The target is a phytoene/squalene synthase family protein from Flavobacteriales.

Target sequence, possibly a single domain: MKEIFDIVSYRSSEITTKLYSTSFSLGIKALDRELHKPIYAIYGFVRLADEIVDTFHNFDKETLLSKFKHDTHESIKDKISLNPILNSFQDVVNSYNIDLDLVDTF

Starting nanobody (VHH) binder, numbered sequentially: QVQLQESGGGLVQAGGSLRLSCTASGRTRGIPLMGWFRQAPGKEREFVATVLVYIGNTDYADSVKGRFTISRDNAKNTVYLQMNSLKPEDTAVYYCAASRDPGTNEAELFDYWGQGTQVTVSS

In silico complex, binder last:
């Protein structure tokens, strides 16, 4: 059921955010509760993109980043991704009408 | 490293308007919060306005609500502060700031700062 997959996607982004940044996660708690899930979804996406750029030195980073960008645009268009991080991200992008230029600037 | 560059400051008569701009460059991906602070001579730096960059949610100091509007242009990586109905007490150096912490308006929790731009409101 897609509703359960969406829950898994948002929890995956939250876990990603918390593992990479304790201070960011504490800052989120000061925000209105309605903003928590969207911010986690955005930051989980950004963190994954930064891992490709900053961490995966023994891999073809340029190819990985190109695939990541392509998959991101497809997920927004299709309103789904089998990648949980991209799935919660596309849901937020589409729900808040986030500018695609923001996606392309990384 | 993130670099913030302000523009738009100047001299204006009371009741007038100015628009400040702040362009971010460098490693700006993942910065959730940008905003403006100001510092009048002899006073501590005070919060003016913030925006959650990706979502657009804003917050304002009580002293500027209804007169100032913060906005963003994500394509240009730029945040604006539209200042209307300016008063002499708005005279200050205005600083653009950015934080990797999304939930604050406390100056000490902002990681990156611009050089500041002078706004002077004459009576």

All structures and binding effects here are predictions, and experiments might show something different.

## Trial 1: R27F, R29I, R100Y

In the binder's CDR1, R27 formed salt bridges with target D50 and D54, while R29 paired with D50 and lay against V46 and F106. R100 in CDR3 only grazed target F24. Replacing all three arginines was expected to reduce affinity. The variant could not be placed reliably on the target, so lost charge pairing is only a possible explanation.

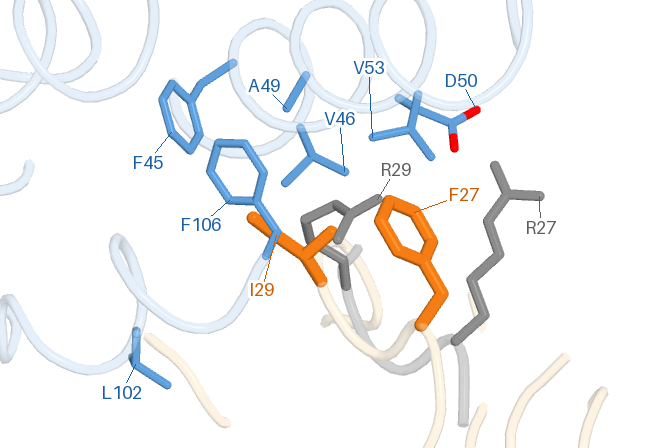
Binder R27F and R29I near target V46, D50 and F106, with old side chains gray, new ones orange and target residues blue. In every panel, a dashed line is a polar contact in that particular model; the text counts only contacts that most of the models share.

## Trial 2: G103W

G103 in CDR3 lightly brushed target G27, A30 and L31. Tryptophan here made a poorer predicted binder. No dependable bound structure emerged, though the large ring may have lacked room beside the target helix.

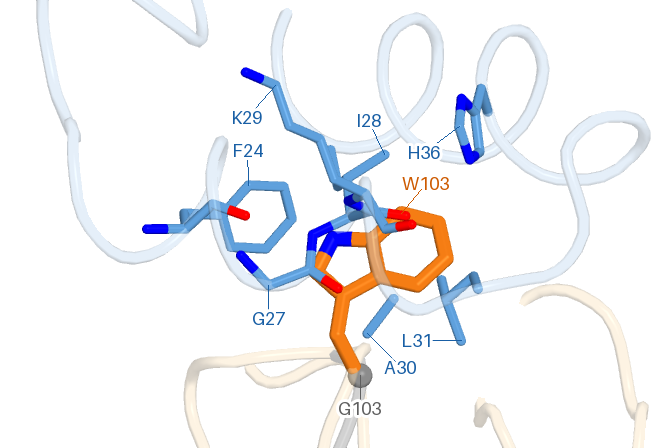
Binder G103W overlaid on the earlier design's pose, near target G27, A30 and L31.

## Trial 3: G30L

G30 in CDR1 made only glancing contact with target Y43 and V46. The mutation was expected to enhance affinity, and this variant became the current lead. Leucine rested against target V46, R47 and D50, and binder R29 gained a salt bridge to target D54. Both the added packing and the charge pairing could have helped.

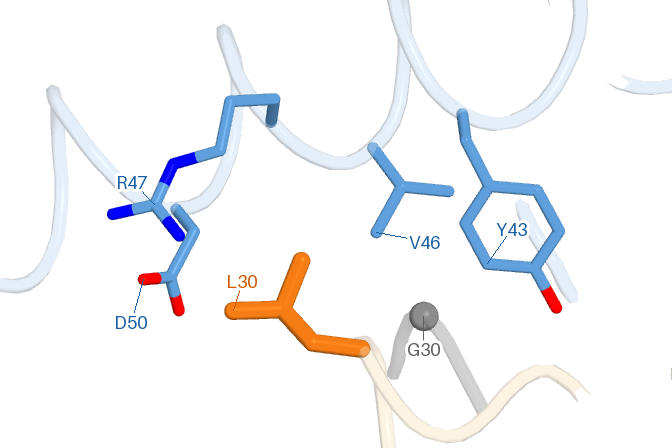
Binder G30L beside target Y43, V46, R47 and D50.

## Trial 4: L30S, P32A, I55L

Binder L30 lay against target V46, R47 and D50, P32 in CDR1 against F24, and I55 in CDR2 against P38, I39 and I42. The combination was predicted to be advantageous and was carried forward.

Serine kept only faint contacts, A32 met target Y43, and L55 added target Y96 to the isoleucine's partners. Binder D101 gained a hydrogen bond to target S23, while R29 lost its bridge to D54. Leucine may have fitted the hydrophobic patch better, but this trial isolated no single mutation.

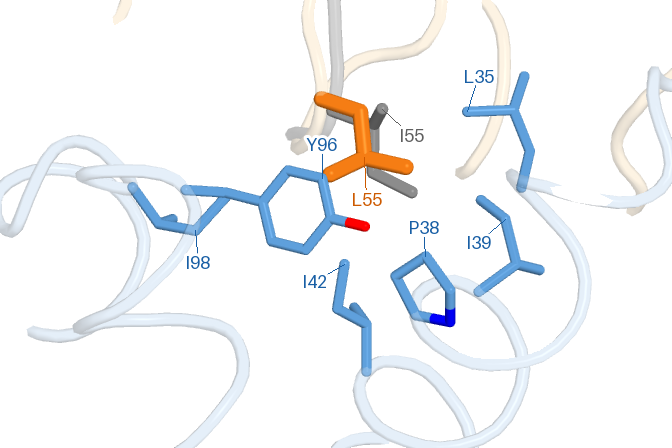
Binder I55L among target P38, I39, I42 and Y96.

## Trial 5: D101H

D101 in CDR3 hydrogen-bonded to target S21 and S23 and leaned on S23 and F24. Histidine was predicted to be tolerated, with essentially no change, so the current lead kept aspartate. H101 preserved the packing and the S23 bond, suggesting that another polar residue could serve without the negative charge.

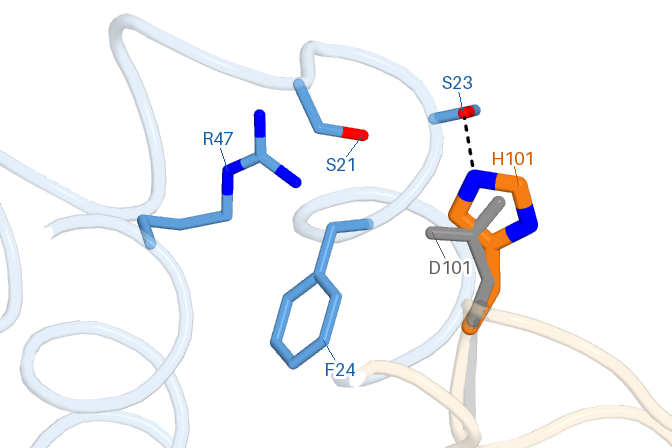
Binder D101H near target S21, S23 and F24.

## Trial 6: R29F, S30G, P102L

Binder R29 paired with target D50 and touched V46, A49 and F106, while S30 skimmed the helix around V46. P102 in CDR3 sat against target F24, I28 and L31. Together the mutations gave a better predicted binder, which became the current lead.

F29 nestled among target F45, V46, A49, T105 and F106, G30 grazed V46, and binder L102 contacted F24, G27 and I39. Burying these largely nonpolar surfaces plausibly outweighed losing the salt bridge and a backbone hydrogen bond from binder I31 to target Y43, although the credit could not be divided.

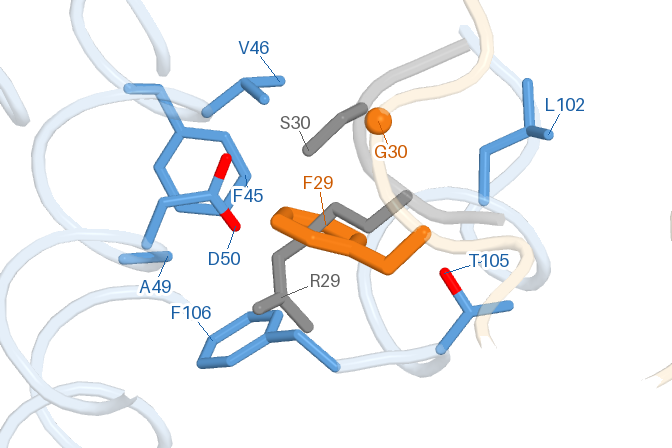
Binder R29F and S30G near target F45, V46, A49, T105 and F106.

## Trial 7: A32P

By now, binder A32 scarcely reached target F24. Restoring proline was expected to enhance affinity, and it joined the current lead. Its ring contacted target F24 and Y43. Elsewhere, binder V53 met target L102, and binder Y54 hydrogen-bonded to that residue's backbone. Proline may have stiffened CDR1 while offering the aromatic rings more surface, which suggests trial 4 gained despite P32A.

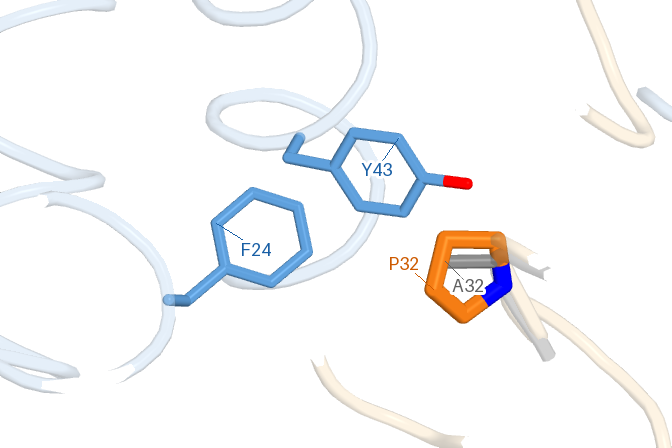
Binder A32P beside target F24 and Y43.

## Trial 8: G30W, Y54M, G103T

Y54 in CDR2 lay against target I42, Y43 and L102, with its hydrogen bond to the L102 backbone. Binder G30 brushed target Y43 and V46, and G103 brushed G27 and A30. This set was predicted to be severely damaging.

M54 found hydrophobic partners but lacked the hydrogen bond, and T103 made little contact. W30 occupied target V46 and F106, while binder F29 lost V46 and T105, and R27 lost D50. Tryptophan may have displaced its neighbours, and new CDR3 contacts apparently did not compensate.

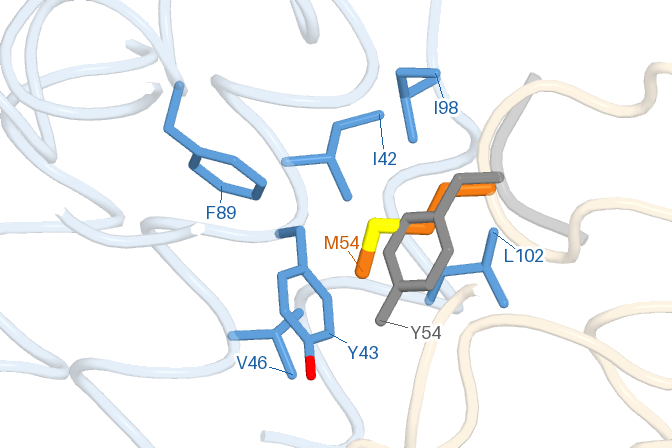
Binder Y54M among target I42, F89, I98 and L102.

## Trial 9: G30W, Y54A, G103L

The same binder positions changed again: the two lightly engaged glycines, and the tyrosine against target I42, Y43 and L102. The result was a far poorer predicted binder.

A54 retained only target I42, and L103 met S23, L26 and G27. W30 reached into the tyrosine's former surroundings, even bonding to the target L102 backbone. Its extensive contacts seemingly could not replace Y54, though any of the mutations might have contributed.

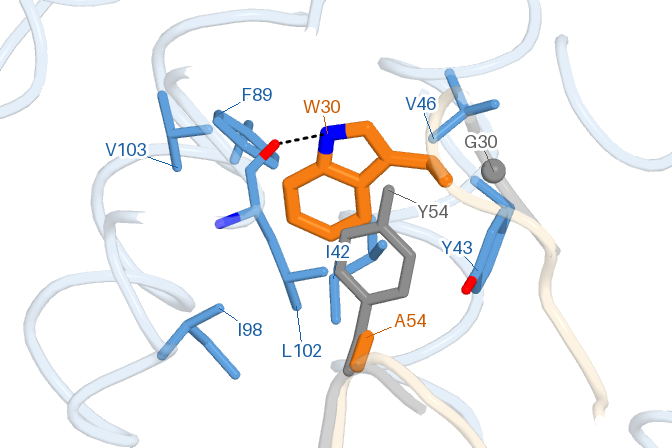
Binder G30W and Y54A near target I42, V46, F89 and L102.

## Trial 10: Y54I

Here binder Y54 was replaced alone, removing the ring that touched target I42, Y43 and L102. Affinity was expected to fall sharply. Isoleucine kept those partners and added target I98, but made no hydrogen bond. Binder V53 also lost target L102, and framework N74 lost its bond to target D99. Hydrophobic contact alone therefore seemed insufficient at this position.

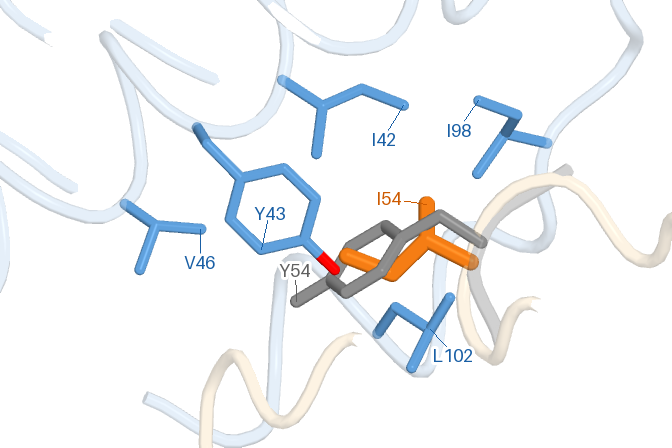
Binder Y54I among target I42, Y43, I98 and L102.

## Trial 11: P32E, D101G, L102Y

Binder P32 rested on target F24 and Y43, D101 bonded to S23 and the F24 backbone, and binder L102 touched F24, G27 and I39. Changing them together was predicted to be highly damaging.

E32 and G101 hardly engaged the target, Y102 held only I39, and binder Y54 lost its hydrogen bond. Likely causes included a charge beside nonpolar surface and the removal of CDR3's polar anchor.

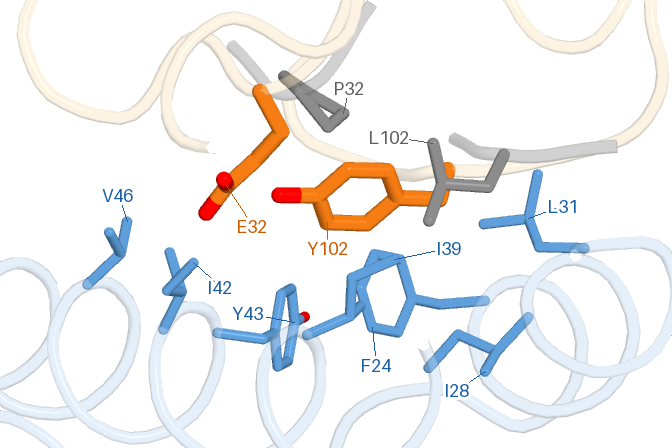
Binder P32E and L102Y near target F24, I39, I42 and Y43.

## Trial 12: L55I

Binder L55 covered target P38, I39, I42 and Y96. Returning to isoleucine was expected to reduce affinity. It kept only I42 and Y96, and binder L102 also lost target I39. Since the two side chains are isomers, branching probably mattered, supporting a role for I55L in trial 4.

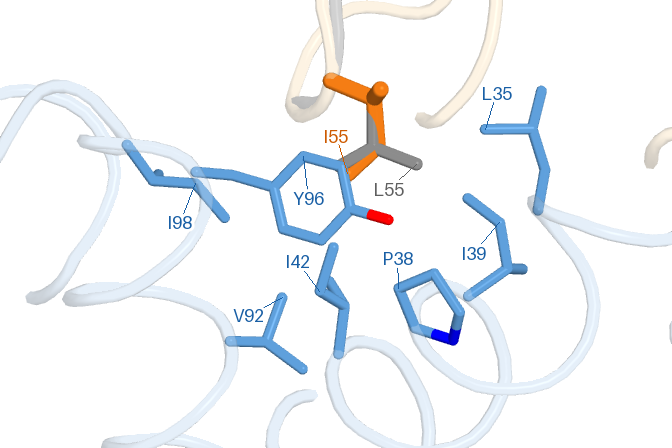
Binder L55I among target P38, I39, I42 and Y96.

## Trial 13: R27Q, F29L, N57H

Binder R27 paired with target D50 and D54, F29 filled the patch around F45, V46 and F106, and N57 in CDR2 touched L35. These mutations produced a much poorer predicted binder.

Q27 had no lasting contact and L29 reached only target F106, whereas H57 stayed on L35. That pattern pointed toward the lost charge and aromatic ring in CDR1, without separating them.

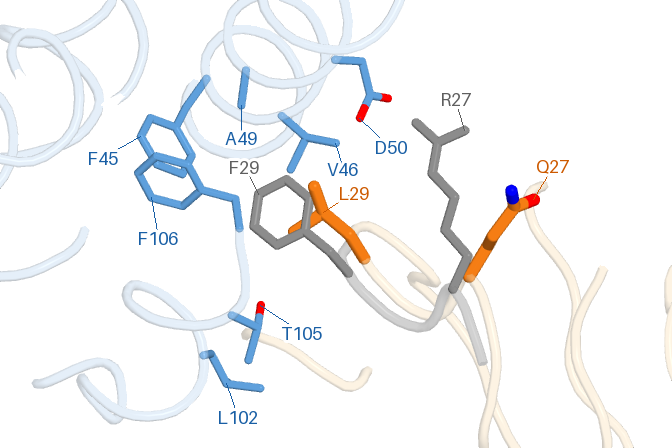
Binder R27Q and F29L near target F45, V46, D50 and F106.

## Trial 14: I31V, N57L, L102K

Binder I31 in CDR1 grazed target Y43, N57 touched L35, and binder L102 sat against F24, G27 and I39. A large reduction in affinity was predicted. With no trustworthy placement of the variant, contacts could not explain it, although burying lysine in a hydrophobic patch is generally costly.

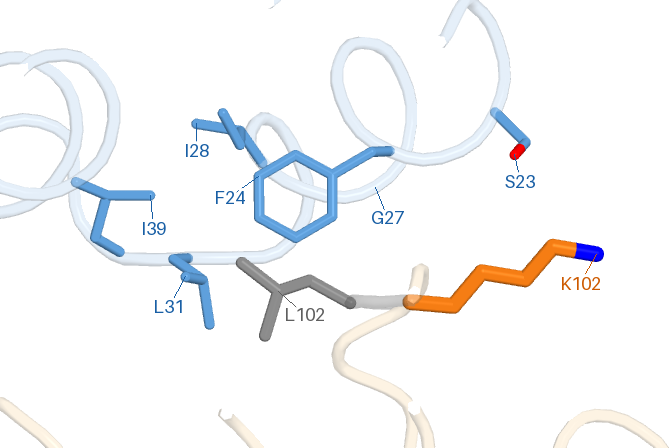
Binder L102K overlaid on the earlier design's pose, near target F24, G27 and I39.

## Trial 15: Y54F, D101I, L102R

Binder Y54 hydrogen-bonded to the target L102 backbone, and D101 to target S23 and F24, while binder L102 covered the patch around F24 and I39. The combination was predicted to be strongly damaging.

F54 still packed against target I42 and L102 but had no hydroxyl for bonding. I101 and R102 left their old partners for marginal contacts elsewhere. Swapping polar for nonpolar and nonpolar for charged may have dislodged CDR3, so the hydroxyl's own contribution remained uncertain.

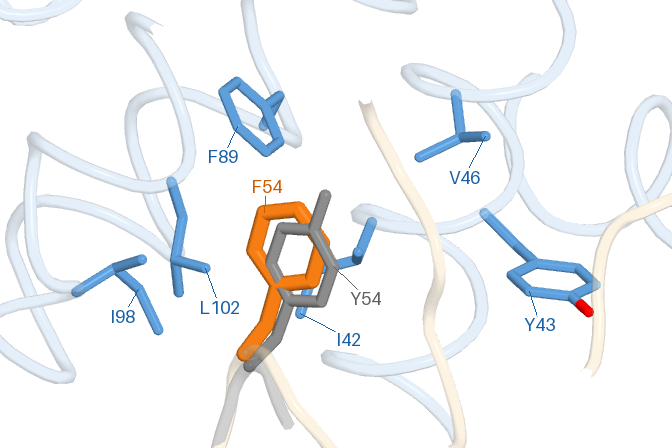
Binder Y54F among target I42, Y43, I98 and L102.

## Trial 16: L102Y

Binder L102, against target F24, G27 and I39, was mutated alone. Tyrosine made a poorer predicted binder. It kept those contacts and added target I28 and L31, but binder L52 lost L31, and both P32 and Y54 lost target Y43. The larger ring probably gained its contacts by shifting the other loops.

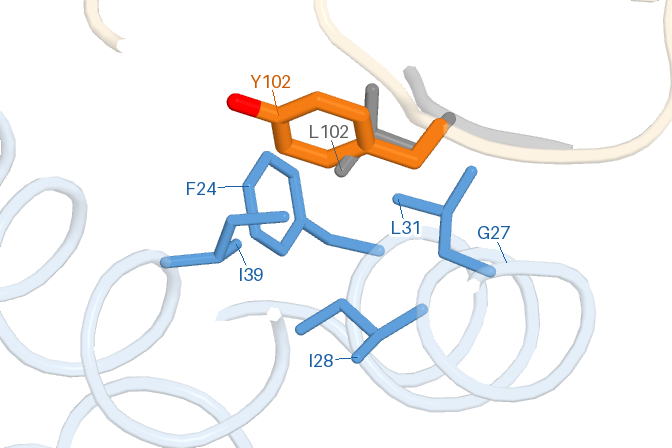
Binder L102Y near target F24, G27, I28, L31 and I39.

## The resulting design and the target's preferences

The best design came from trial 7 and was a far better predicted binder than the start. It carried R29F, I55L and P102L, with positions 30 and 32 back at their original residues.

Final sequence: QVQLQESGGGLVQAGGSLRLSCTASGRTFGIPLMGWFRQAPGKEREFVATVLVYLGNTDYADSVKGRFTISRDNAKNTVYLQMNSLKPEDTAVYYCAASRDLGTNEAELFDYWGQGTQVTVSS

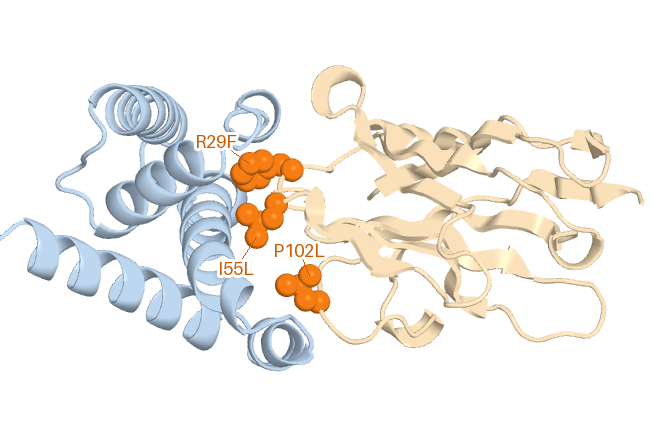
The final complex, with the target pale blue, the binder pale orange and the R29F, I55L and P102L side chains as orange spheres.

The predictions favor closely fitted hydrophobic side chains supported by polar anchors. In the binder's CDR1, that means arginine at 27 for target D50 and D54, phenylalanine at 29 for the F45, V46 and F106 patch, and proline at 32 for F24 and Y43. In CDR2, they favor tyrosine at 54, which both packs and hydrogen-bonds, and leucine over isoleucine at 55. In CDR3, they favor aspartate or histidine at 101 to bond with target S23, and leucine at 102 for target F24 and I39.

The clearest things to avoid in the binder are replacing Y54, tyrosine at 102 and tryptophan at 103. Charges at 32 or 102 and tryptophan at 30 also look unfavorable, though they appeared only alongside other mutations, and the smaller leucine at 30 was predicted to help the starting design.